# Designing an antibody against barstar

The target is barstar from Xanthomonadaceae, a member of the family named for inhibiting the ribonuclease barnase. The site addressed by the binder, an antibody Fv, combines a hydrophobic patch with acidic helices.

Target sequence: MSESGWELGLADADNAGVYFVTSEDLDTLGVAARDAGLQVRRVDLGGGEKHQILLRIATALDFPRTFGQNWDALSDSLRDLSWLPNAGIALLFDNGGALQQSEGDAFDTLLEILEETAQDWCEREIPFWSFIALPESVFDEIDAQASE

Starting design: VH: EVQLVESGGGLVQPGGSLRLSCAASGFNLSNSRMNWVRQAPGKGLEWVGEIGPPRPKDTTHYAESVKGRFTISRDDSKNSLYLQMNSLKTEDTAVYYCARERHLGFFSLPSSSSDFPWGQGTTVTVSS VL: DIVMTQTPLSLSVTPGQPASISCKSSQSLLFLNGKTYLNWVLQKPGQSPQRLIYEVSKRASGVPDRFSGSGSGTDFTLKISRVEAEDVGVYYCMQNYGPLTFGQGTKLEIK

Co-folded model of the target and the binder:
């Protein structure tokens, strides 16, 4: 039958976590995740600092007005999500390269929280995917370094 | 420069074993779906198996004709791909190629890259 | 497995004349990203395979303009507008929508 989100394993929590992809693949994964029955939410990481990124995530996931707007509050809210349907989530992050370049510490902290969140949800057998778009040049650089 | 160099081919008796290597340079195996493809003397190309990018975890797929006998693995520290061939049969006689499907990113989707290099091949002869 | 069927299996062409090779897949090679994962591979005598065409119609680096690909869904064609002596070899269609599968090959000869 059809090659849909089921063939990509998106409904299975076992491999859910943080993945770097291209912008084109980000759009494809959004369609596939929705077809797999996941809630798909999109966050722009471009042009923002820590505070703005926290608010964009809170907006994308409909966080309650009591959200404390710090990393610990983000982690707590992502592990809760009781105000959303009881289904898996795919977060699509645009412009990850911009944040990585301009706010490297925030980028690393966000990755850590997202990965820990996915592990926590995996223990409940619910997939929590985070796909972060990086420029093709980042992947080309990884290839170039392999010749060392 | 991207290069793939196969080695380990040779003459072996039916029922024997061989391990083929594919040494990669100029690219990172972790950005790749790697394939083994073989060509029997005077015949066409036949896919043998694949190993996907590391995430999701290394998944392998094999042609039905080799399932249970052949195993694909990779060693990222040596940037090398391996094909372990056991219980060899005369119909396994072929030139074995490794080939790269470049994969942009760490999630396995069909590859869109213009880059699809092949190695030069290594010959396996299974004969009594 | 996706079955790839090529016609003809052998082709003898006078230099300077066009050549055309057909390939049919047992299922659509169109993925949800709008791309079609059909390739053409050439194996010249005594050489390793090399990819000529990807995504139906895109030429790989260094491939002359006389090679063109077309088609959609399950039906694909490789055309050589003017065959040259260096074009001899076996041409395979190949899909990378899933695990690779190849057509039977088309042997192109001059004369």
């Amino acid at each position: 039958m059809s090659e849909s989100g089921w063939e990509l394993g998106l409904a299975d929590a076992d491999n859910a976590g943080v993945y770097f992809v291209t912008s084109e693949d980000l759009d494809t994964l959004g369609v596939a995740a929705r077809d797999a029955g996941l809630q798909v939410r999109r966050v722009d990481l471009g042009g923002g600092e820590k505070h703005q990124i926290l608010l964009r995530i809170a907006t994308a996931l409909d966080f309650p007005r009591t959200f404390g707007q710090n990393w610990d509050a983000l982690s707590d809210s992502l592990r809760d999500l009781s105000w959303l349907p009881n289904a898996g989530i795919a977060l699509l992050f645009d412009n990850g390269g911009a944040l990585q370049q301009s706010e490297g510490d925030a980028f690393d902290t966000l990755l850590e929280i997202l990965e820990e969140t996915a592990q926590d949800w995996c223990e409940r057998e619910i997939p929590f995917w985070s796909f972060i778009a990086l420029p093709e040049s980042v992947f080309d650089e990884i290839d170039a370094q392999a010749s060392e | 420069e991207v290069q793939l160099v196969e080695s380990g081919g040779g003459l072996v008796q039916p029922g024997g074993s061989l391990r083929l290597s594919c040494a990669a340079s100029g690219f990172n195996l972790s950005n790749s779906r790697m394939n083994w493809v073989r060509q029997a003397p005077g015949k066409g190309l036949e896919w043998v198996g694949e190993i996907g990018p590391p995430r999701p975890k290394d998944t392998t797929h094999y042609a039905e004709s080799v399932k249970g006998r052949f195993t694909i693995s990779r060693d990222d520290s040596k940037n090398s791909l391996y094909l372990q061939m056991n219980s060899l049969k005369t119909e396994d006689t072929a030139v074995y190629y490794c080939a790269r499907e470049r994969h942009l990113g760490f999630f396995s989707l069909p590859s869109s890259s213009s880059d699809f290099p092949w190695g030069q091949g290594t010959t396996v002869t299974v004969s009594s | 497995d996706i079955v790839m069927t090529q016609t003809p299996l052998s082709l003898s062409v006078t230099p300077g004349q066009p050549a055309s090779i057909s390939c049919k897949s047992s299922q659509s090679l169109l993925f949800l990203n709008g791309k079609t994962y059909l390739n053409w591979v050439l194996q010249k005598p005594g050489q390793s395979p090399q990819r000529l065409i990807y995504e139906v119609s895109k030429r790989a680096s260094g491939v002359p303009d006389r090679f063109s690909g077309s088609g959609s869904g399950t039906d694909f064609t490789l055309k050589i507008s003017r065959v040259e002596a260096e074009d001899v070899g076996v041409y395979y269609c190949m899909q990378n929508y899933g695990p690779l599968t190849f057509g039977q090959g088309t042997k192109l000869e001059i004369k």

All structures and outcomes here come from computation, not from experiment. Binder residues carry H: for the heavy chain or L: for the light chain, target residues have no prefix, and numbering is sequential along each chain.

At the outset, CDR-H3 covers the patch around Leu8, Tyr19 and Leu29 and reaches Asp140 and Asp143, while CDR-L1 lies along the helix bearing Glu24 and Thr28. Each step modifies the working design, the best so far, and is judged against it.

## Step 1

H:Phe27 grazes Asp143 and Ala146, and H:Arg102 in CDR-H3 forms salt bridges with Asp140 and Asp143. What happens with H:Phe27Tyr and H:Arg102Asn?

Prediction: The variant is predicted to bind more weakly, so the starting design stays. The tyrosine remains peripheral, the asparagine finds no stable partner, and H:Leu104 loses Thr22. Removing a positive charge beside the aspartates is a likely cause.

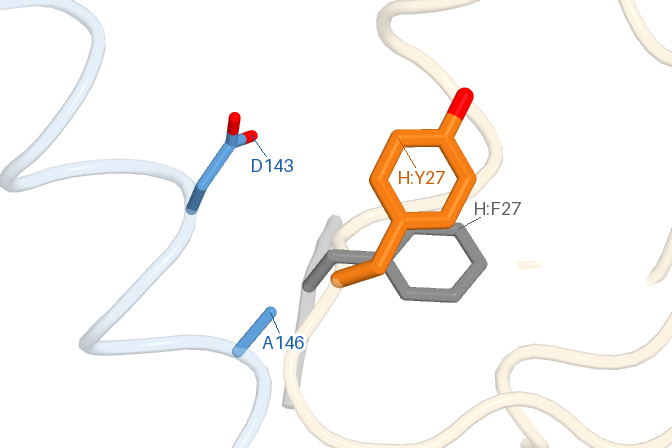
H:Phe27Tyr near Asp143 and Ala146, with the old side chain gray, the new one orange and target residues blue. The close-ups each come from a single predicted structure, whose polar contacts are dashed; some don't hold up in repeat predictions, and the text doesn't count them.

## Step 2

H:Arg100 in CDR-H3 pairs with Asp143, and L:Leu32 in CDR-L1 rests against Thr28 and Val31. How do H:Arg100His and L:Leu32Gln fare?

Prediction: Predicted binding is far weaker, and the pair is dropped. The antibody cannot be placed reliably. Glutamine may suit the greasy Val31 surface poorly, but the two effects cannot be separated here.

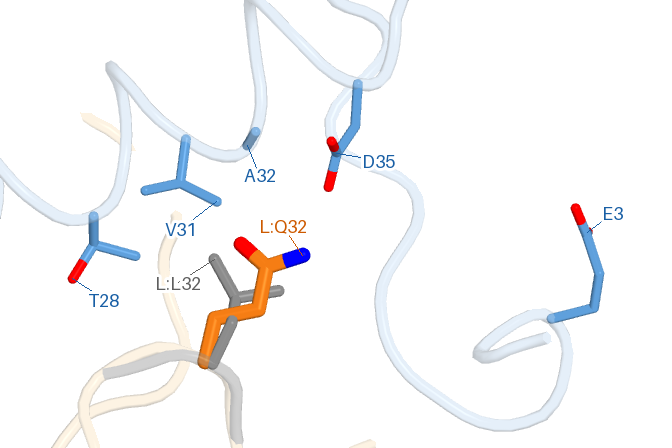
L:Leu32Gln beside Thr28, Val31 and Ala32.

## Step 3

H:Arg55 in CDR-H2 touches Tyr19, hydrogen-bonds to the Val18 backbone and pairs with Glu115. H:Leu109 in CDR-H3 sits against Leu8, Asp25 and Leu29. What follows from H:Arg55Trp and H:Leu109Asp?

Prediction: These replacements are predicted to weaken binding greatly, and neither is kept. No dependable arrangement emerges. Aspartate probably clashes with a neighborhood of leucines and another acid, while tryptophan cannot supply arginine's charge.

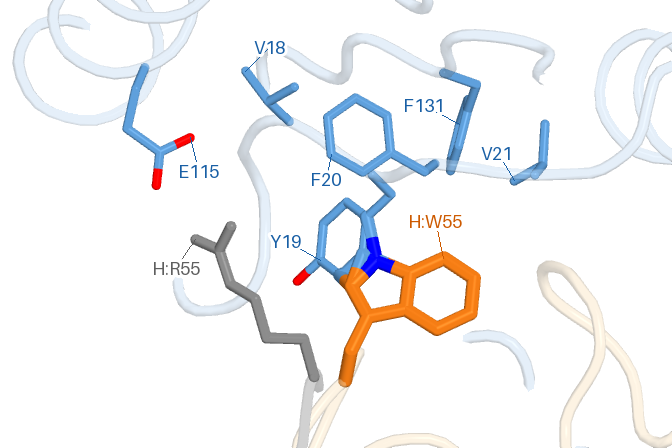
H:Arg55Trp with Val18, Tyr19 and Glu115.

## Step 4

H:Phe27 in CDR-H1 only skims Asp143 and Ala146, while L:Asn33 leans on Thr28. What do H:Phe27Trp and L:Asn33Lys do?

Prediction: The variant is predicted to bind much more weakly and is set aside. The antibody shifts, with the tryptophan grazing Asp143 and Ser147 and the lysine unpartnered. The light chain gains contacts with Glu3, Trp6 and Asp25, but H:Asn28 loses Ile142 and Asp143. The larger side chains may disturb the original fit.

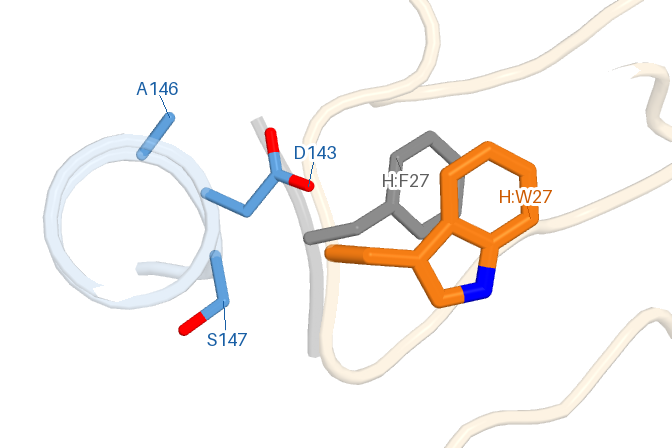
H:Phe27Trp near Asp143, Ala146 and Ser147.

## Step 5

In CDR-L1, L:Phe31 brushes Thr28 and L:Lys35 forms a salt bridge with Glu24. How does the design respond to L:Phe31Gln and L:Lys35Trp?

Prediction: Predicted binding is much weaker, so the working design stands. In a shifted complex, the glutamine just reaches Leu8, the tryptophan holds nothing steadily, and H:Leu109 leaves Asp25 and Leu29. The lost salt bridge may help position the antibody.

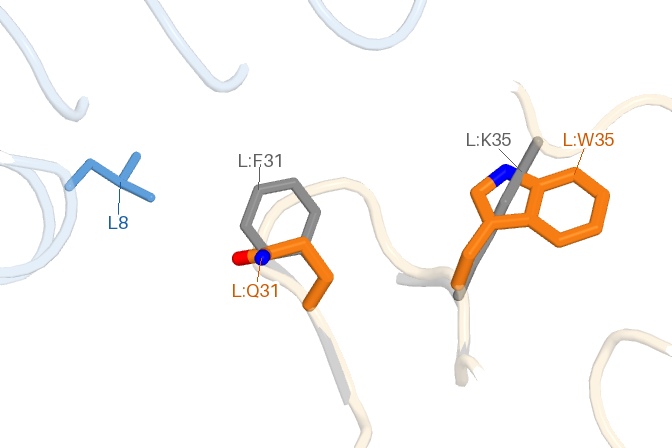
L:Phe31Gln and L:Lys35Trp with Leu8, the old binder overlaid on the new pose.

## Step 6

H:Arg100 has its salt bridge to Asp143, whereas L:Tyr97 in CDR-L3 makes no lasting target contact. What comes of H:Arg100His with L:Tyr97Leu?

Prediction: This variant is predicted to bind more tightly, and both replacements enter the working design. Neither new side chain steadily touches the target. Elsewhere, H:His103 gains a hydrogen bond to Asp25, the H:Pro56 backbone gains one to Asn15, and H:Phe106 meets Phe139. Meanwhile H:Asn28 and H:Asn31 lose their hydrogen bonds to Asp143, and H:Asn28 leaves Ile142.

The benefit seems indirect, perhaps through resettled loops, and cannot be assigned to either replacement. Since H:Arg100His also appears in step 2, its companion evidently matters.

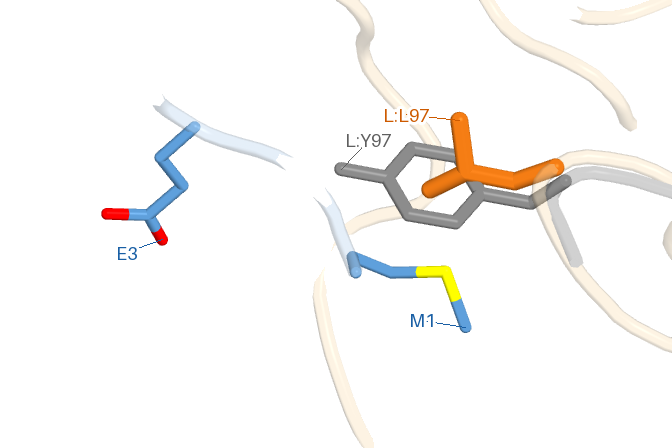
L:Tyr97Leu shown with Met1 and Glu3.

## Step 7

H:Asn28 in CDR-H1 now lies against Ala146, and H:Ser108 in CDR-H3 lightly touches Leu8. What about H:Asn28Ile and H:Ser108Gly?

Prediction: The pair is predicted to weaken binding sharply and is discarded. No trustworthy complex results, which the modest original contacts do not explain. Glycine might make CDR-H3 too flexible.

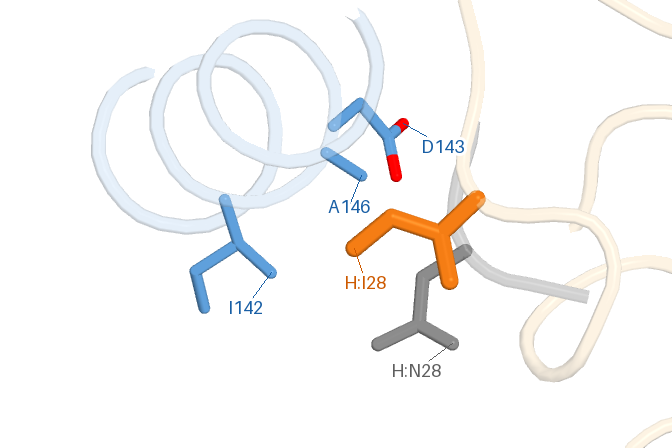
H:Asn28Ile near Ile142, Asp143 and Ala146.

## Step 8

H:Leu109 nestles among Leu8, Asp25 and Leu29, and L:Phe31 now presses on Thr28. Where do H:Leu109Arg and L:Phe31Thr lead?

Prediction: Predicted binding is far weaker, and neither carries forward. The antibody's placement is uncertain. Despite nearby Asp25, arginine may be too polar among the leucines, as aspartate may be in step 3. Threonine also removes an aromatic surface.

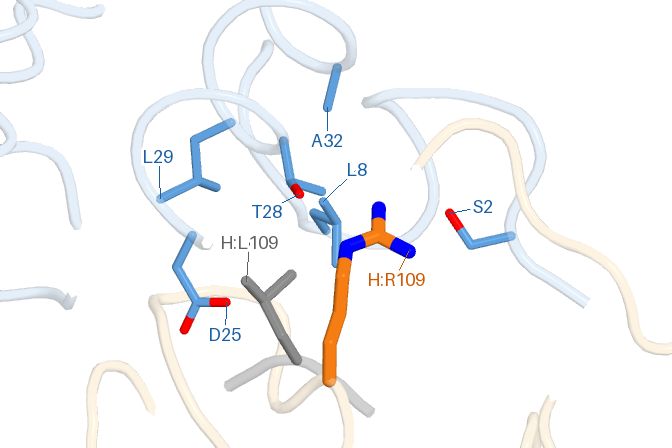
H:Leu109Arg overlaid on the earlier pose, with Leu8, Asp25 and Leu29.

## Step 9

In CDR-H3, H:Arg102 pairs with Asp143, and H:Leu104 contacts Glu136 and Phe139. What is the effect of H:Arg102Leu and H:Leu104Ile?

Prediction: The variant is predicted to bind more weakly and is not retained. Isoleucine keeps those neighbors and adds Thr22, but the new leucine has no steady partner. As in step 1, the missing arginine is the likelier cost.

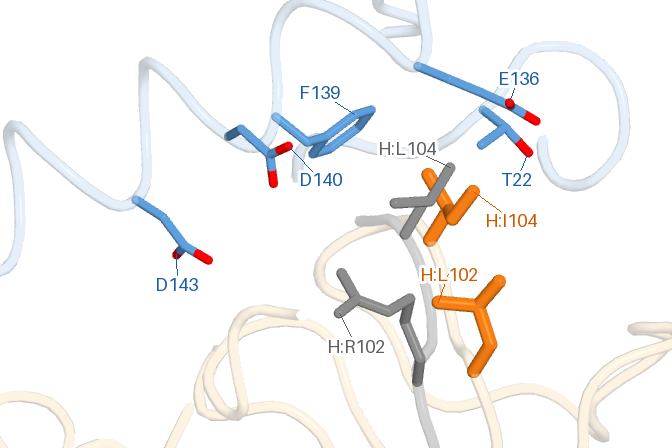
H:Leu104Ile and H:Arg102Leu with Thr22, Glu136, Phe139, Asp140 and Asp143.

## Step 10

H:Phe107 in CDR-H3 sits among Leu8, Leu10, Tyr19, Leu29, Trp129 and Phe131, while H:Arg102 still bridges to Asp143. How do H:Arg102Glu and H:Phe107Tyr change things?

Prediction: Together they are predicted to weaken binding greatly, leaving the working design unchanged. No reliable binding geometry is found. Glutamate probably repels Asp143, and tyrosine may force a hydroxyl into a hydrophobic pocket.

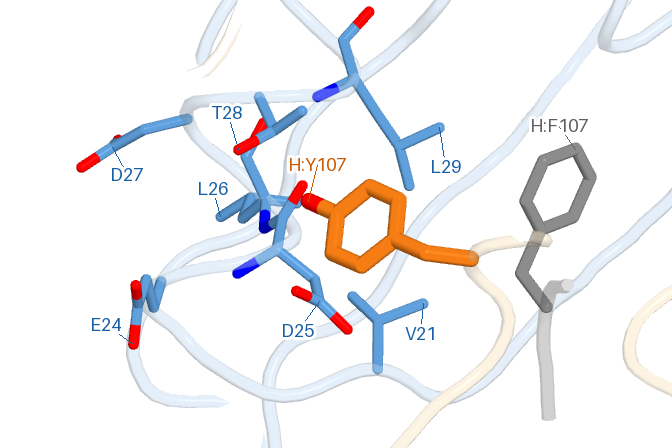
H:Phe107Tyr overlaid on the earlier pose, with Val21, Asp25, Leu26 and Leu29.

## Step 11

H:Phe106 shares a backbone hydrogen bond with Phe20 and contacts Phe20, Phe139 and Ile142. Next door, H:Phe107 occupies its hydrophobic pocket. What happens with H:Phe106Leu and H:Phe107Leu?

Prediction: Predicted binding is much weaker, so both phenylalanines stay. The complex is too uncertain to read. Leucine is hydrophobic too, which suggests that ring size or shape matters at one or both positions.

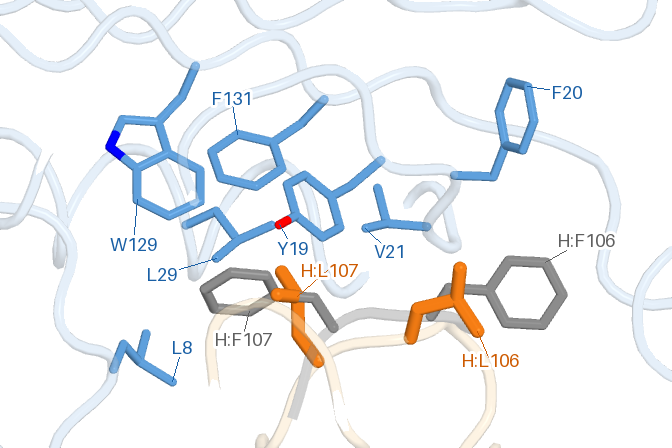
H:Phe106Leu and H:Phe107Leu with Tyr19, Phe20, Leu29, Trp129 and Phe131.

## Step 12

H:Phe27 grazes Asp143 and Ala146. H:Pro56 in CDR-H2 rests on Asn15 and hydrogen-bonds to it through the backbone. What do H:Phe27Asn and H:Pro56Gln bring?

Prediction: The variant is predicted to bind far more weakly and is dropped. The asparagine makes no stable contact, the glutamine only brushes Tyr19, and H:His103 loses its bond to Asp25. Proline's rigidity may hold CDR-H2 toward Asn15.

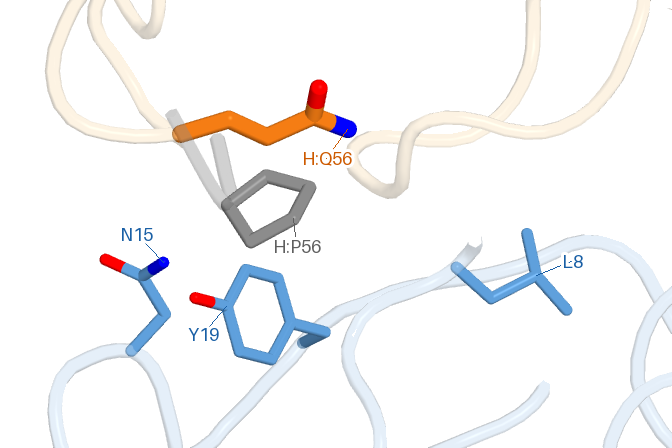
H:Pro56Gln with Leu8, Asn15 and Tyr19.

## Step 13

H:Leu109 contacts Leu8, Asp25 and Leu29, while L:Leu32 now lies against Val31 and Ala32. How do H:Leu109Met and L:Leu32His fare?

Prediction: The pair is predicted to strengthen binding, and both join the working design. Methionine lies along Asp25, Thr28 and Leu29, histidine keeps Ala32, and L:Phe31 gains Leu8. A flexible, uncharged side chain may follow this helix well, although methionine's contribution is not isolated.

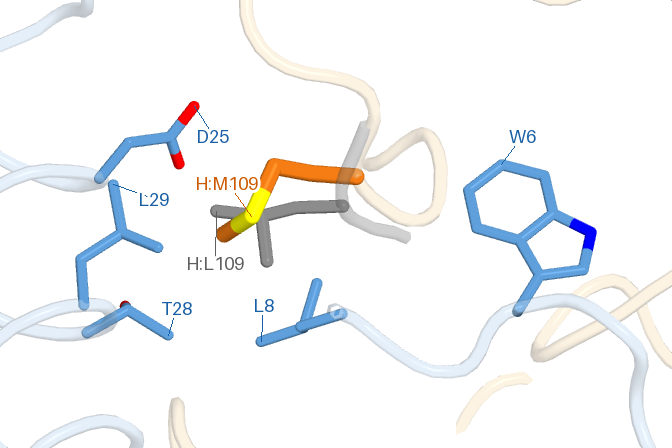
H:Leu109Met with Trp6, Leu8, Asp25, Thr28 and Leu29.

## Step 14

H:Arg55 lies against Tyr19, and L:Lys35 keeps its salt bridge with Glu24. What results from H:Arg55Leu and L:Lys35Tyr?

Prediction: Predicted binding is far weaker, and neither is adopted. No convincing placement emerges. As in steps 3 and 5, removing positive charge at these positions may be costly against an acidic target.

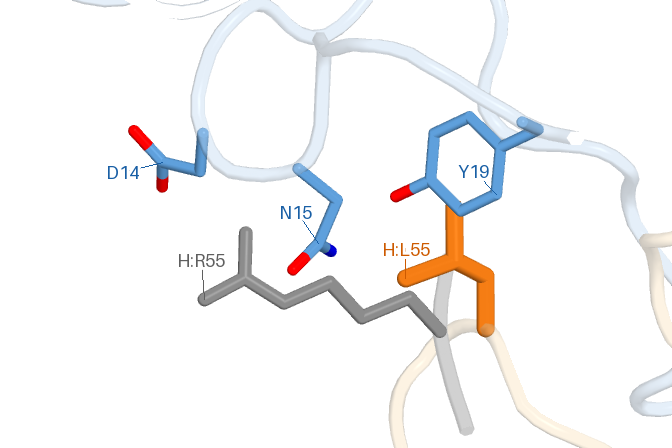
H:Arg55Leu overlaid on the earlier pose, with Asp14, Asn15 and Tyr19.

## The resulting design

The best design is that of step 13, carrying H:Arg100His, H:Leu109Met, L:Leu32His and L:Tyr97Leu. It is predicted to bind more tightly than the starting design, and its interface is modelled with moderate confidence.

Final design: VH: EVQLVESGGGLVQPGGSLRLSCAASGFNLSNSRMNWVRQAPGKGLEWVGEIGPPRPKDTTHYAESVKGRFTISRDDSKNSLYLQMNSLKTEDTAVYYCAHERHLGFFSMPSSSSDFPWGQGTTVTVSS VL: DIVMTQTPLSLSVTPGQPASISCKSSQSLLFHNGKTYLNWVLQKPGQSPQRLIYEVSKRASGVPDRFSGSGSGTDFTLKISRVEAEDVGVYYCMQNLGPLTFGQGTKLEIK

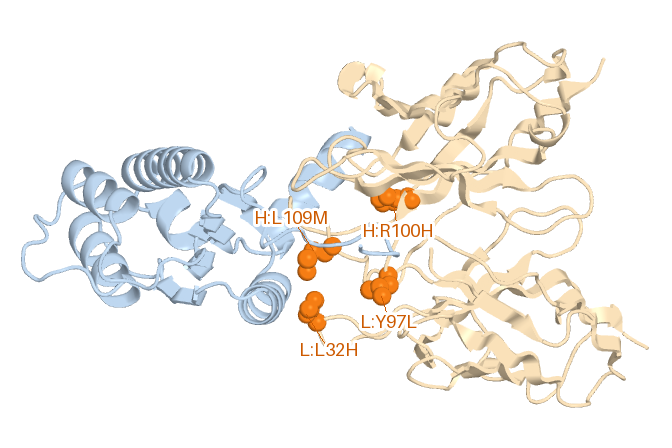
The final complex, with the target pale blue, the binder pale orange and side chains that differ from the start as orange spheres.

## What does this target want?

The predictions favor a hydrophobic CDR-H3 core: phenylalanine at H:106 against Phe20 and Phe139, phenylalanine at H:107 in the pocket by Trp129 and Phe131, and a nonpolar methionine or leucine at H:109. Around that core, they favor H:Arg102 facing Asp140 and Asp143, L:Lys35 facing Glu24, H:Arg55 against Tyr19 and H:Pro56 beside Asn15. Not every salt bridge is needed, since the best design does without that of H:Arg100.

Because the replacements come in pairs, each positional lesson is an inference. With that caution, the predictions argue against charge at H:109, shrinking both central rings, and removing the positive charges at H:55, H:102 and L:35.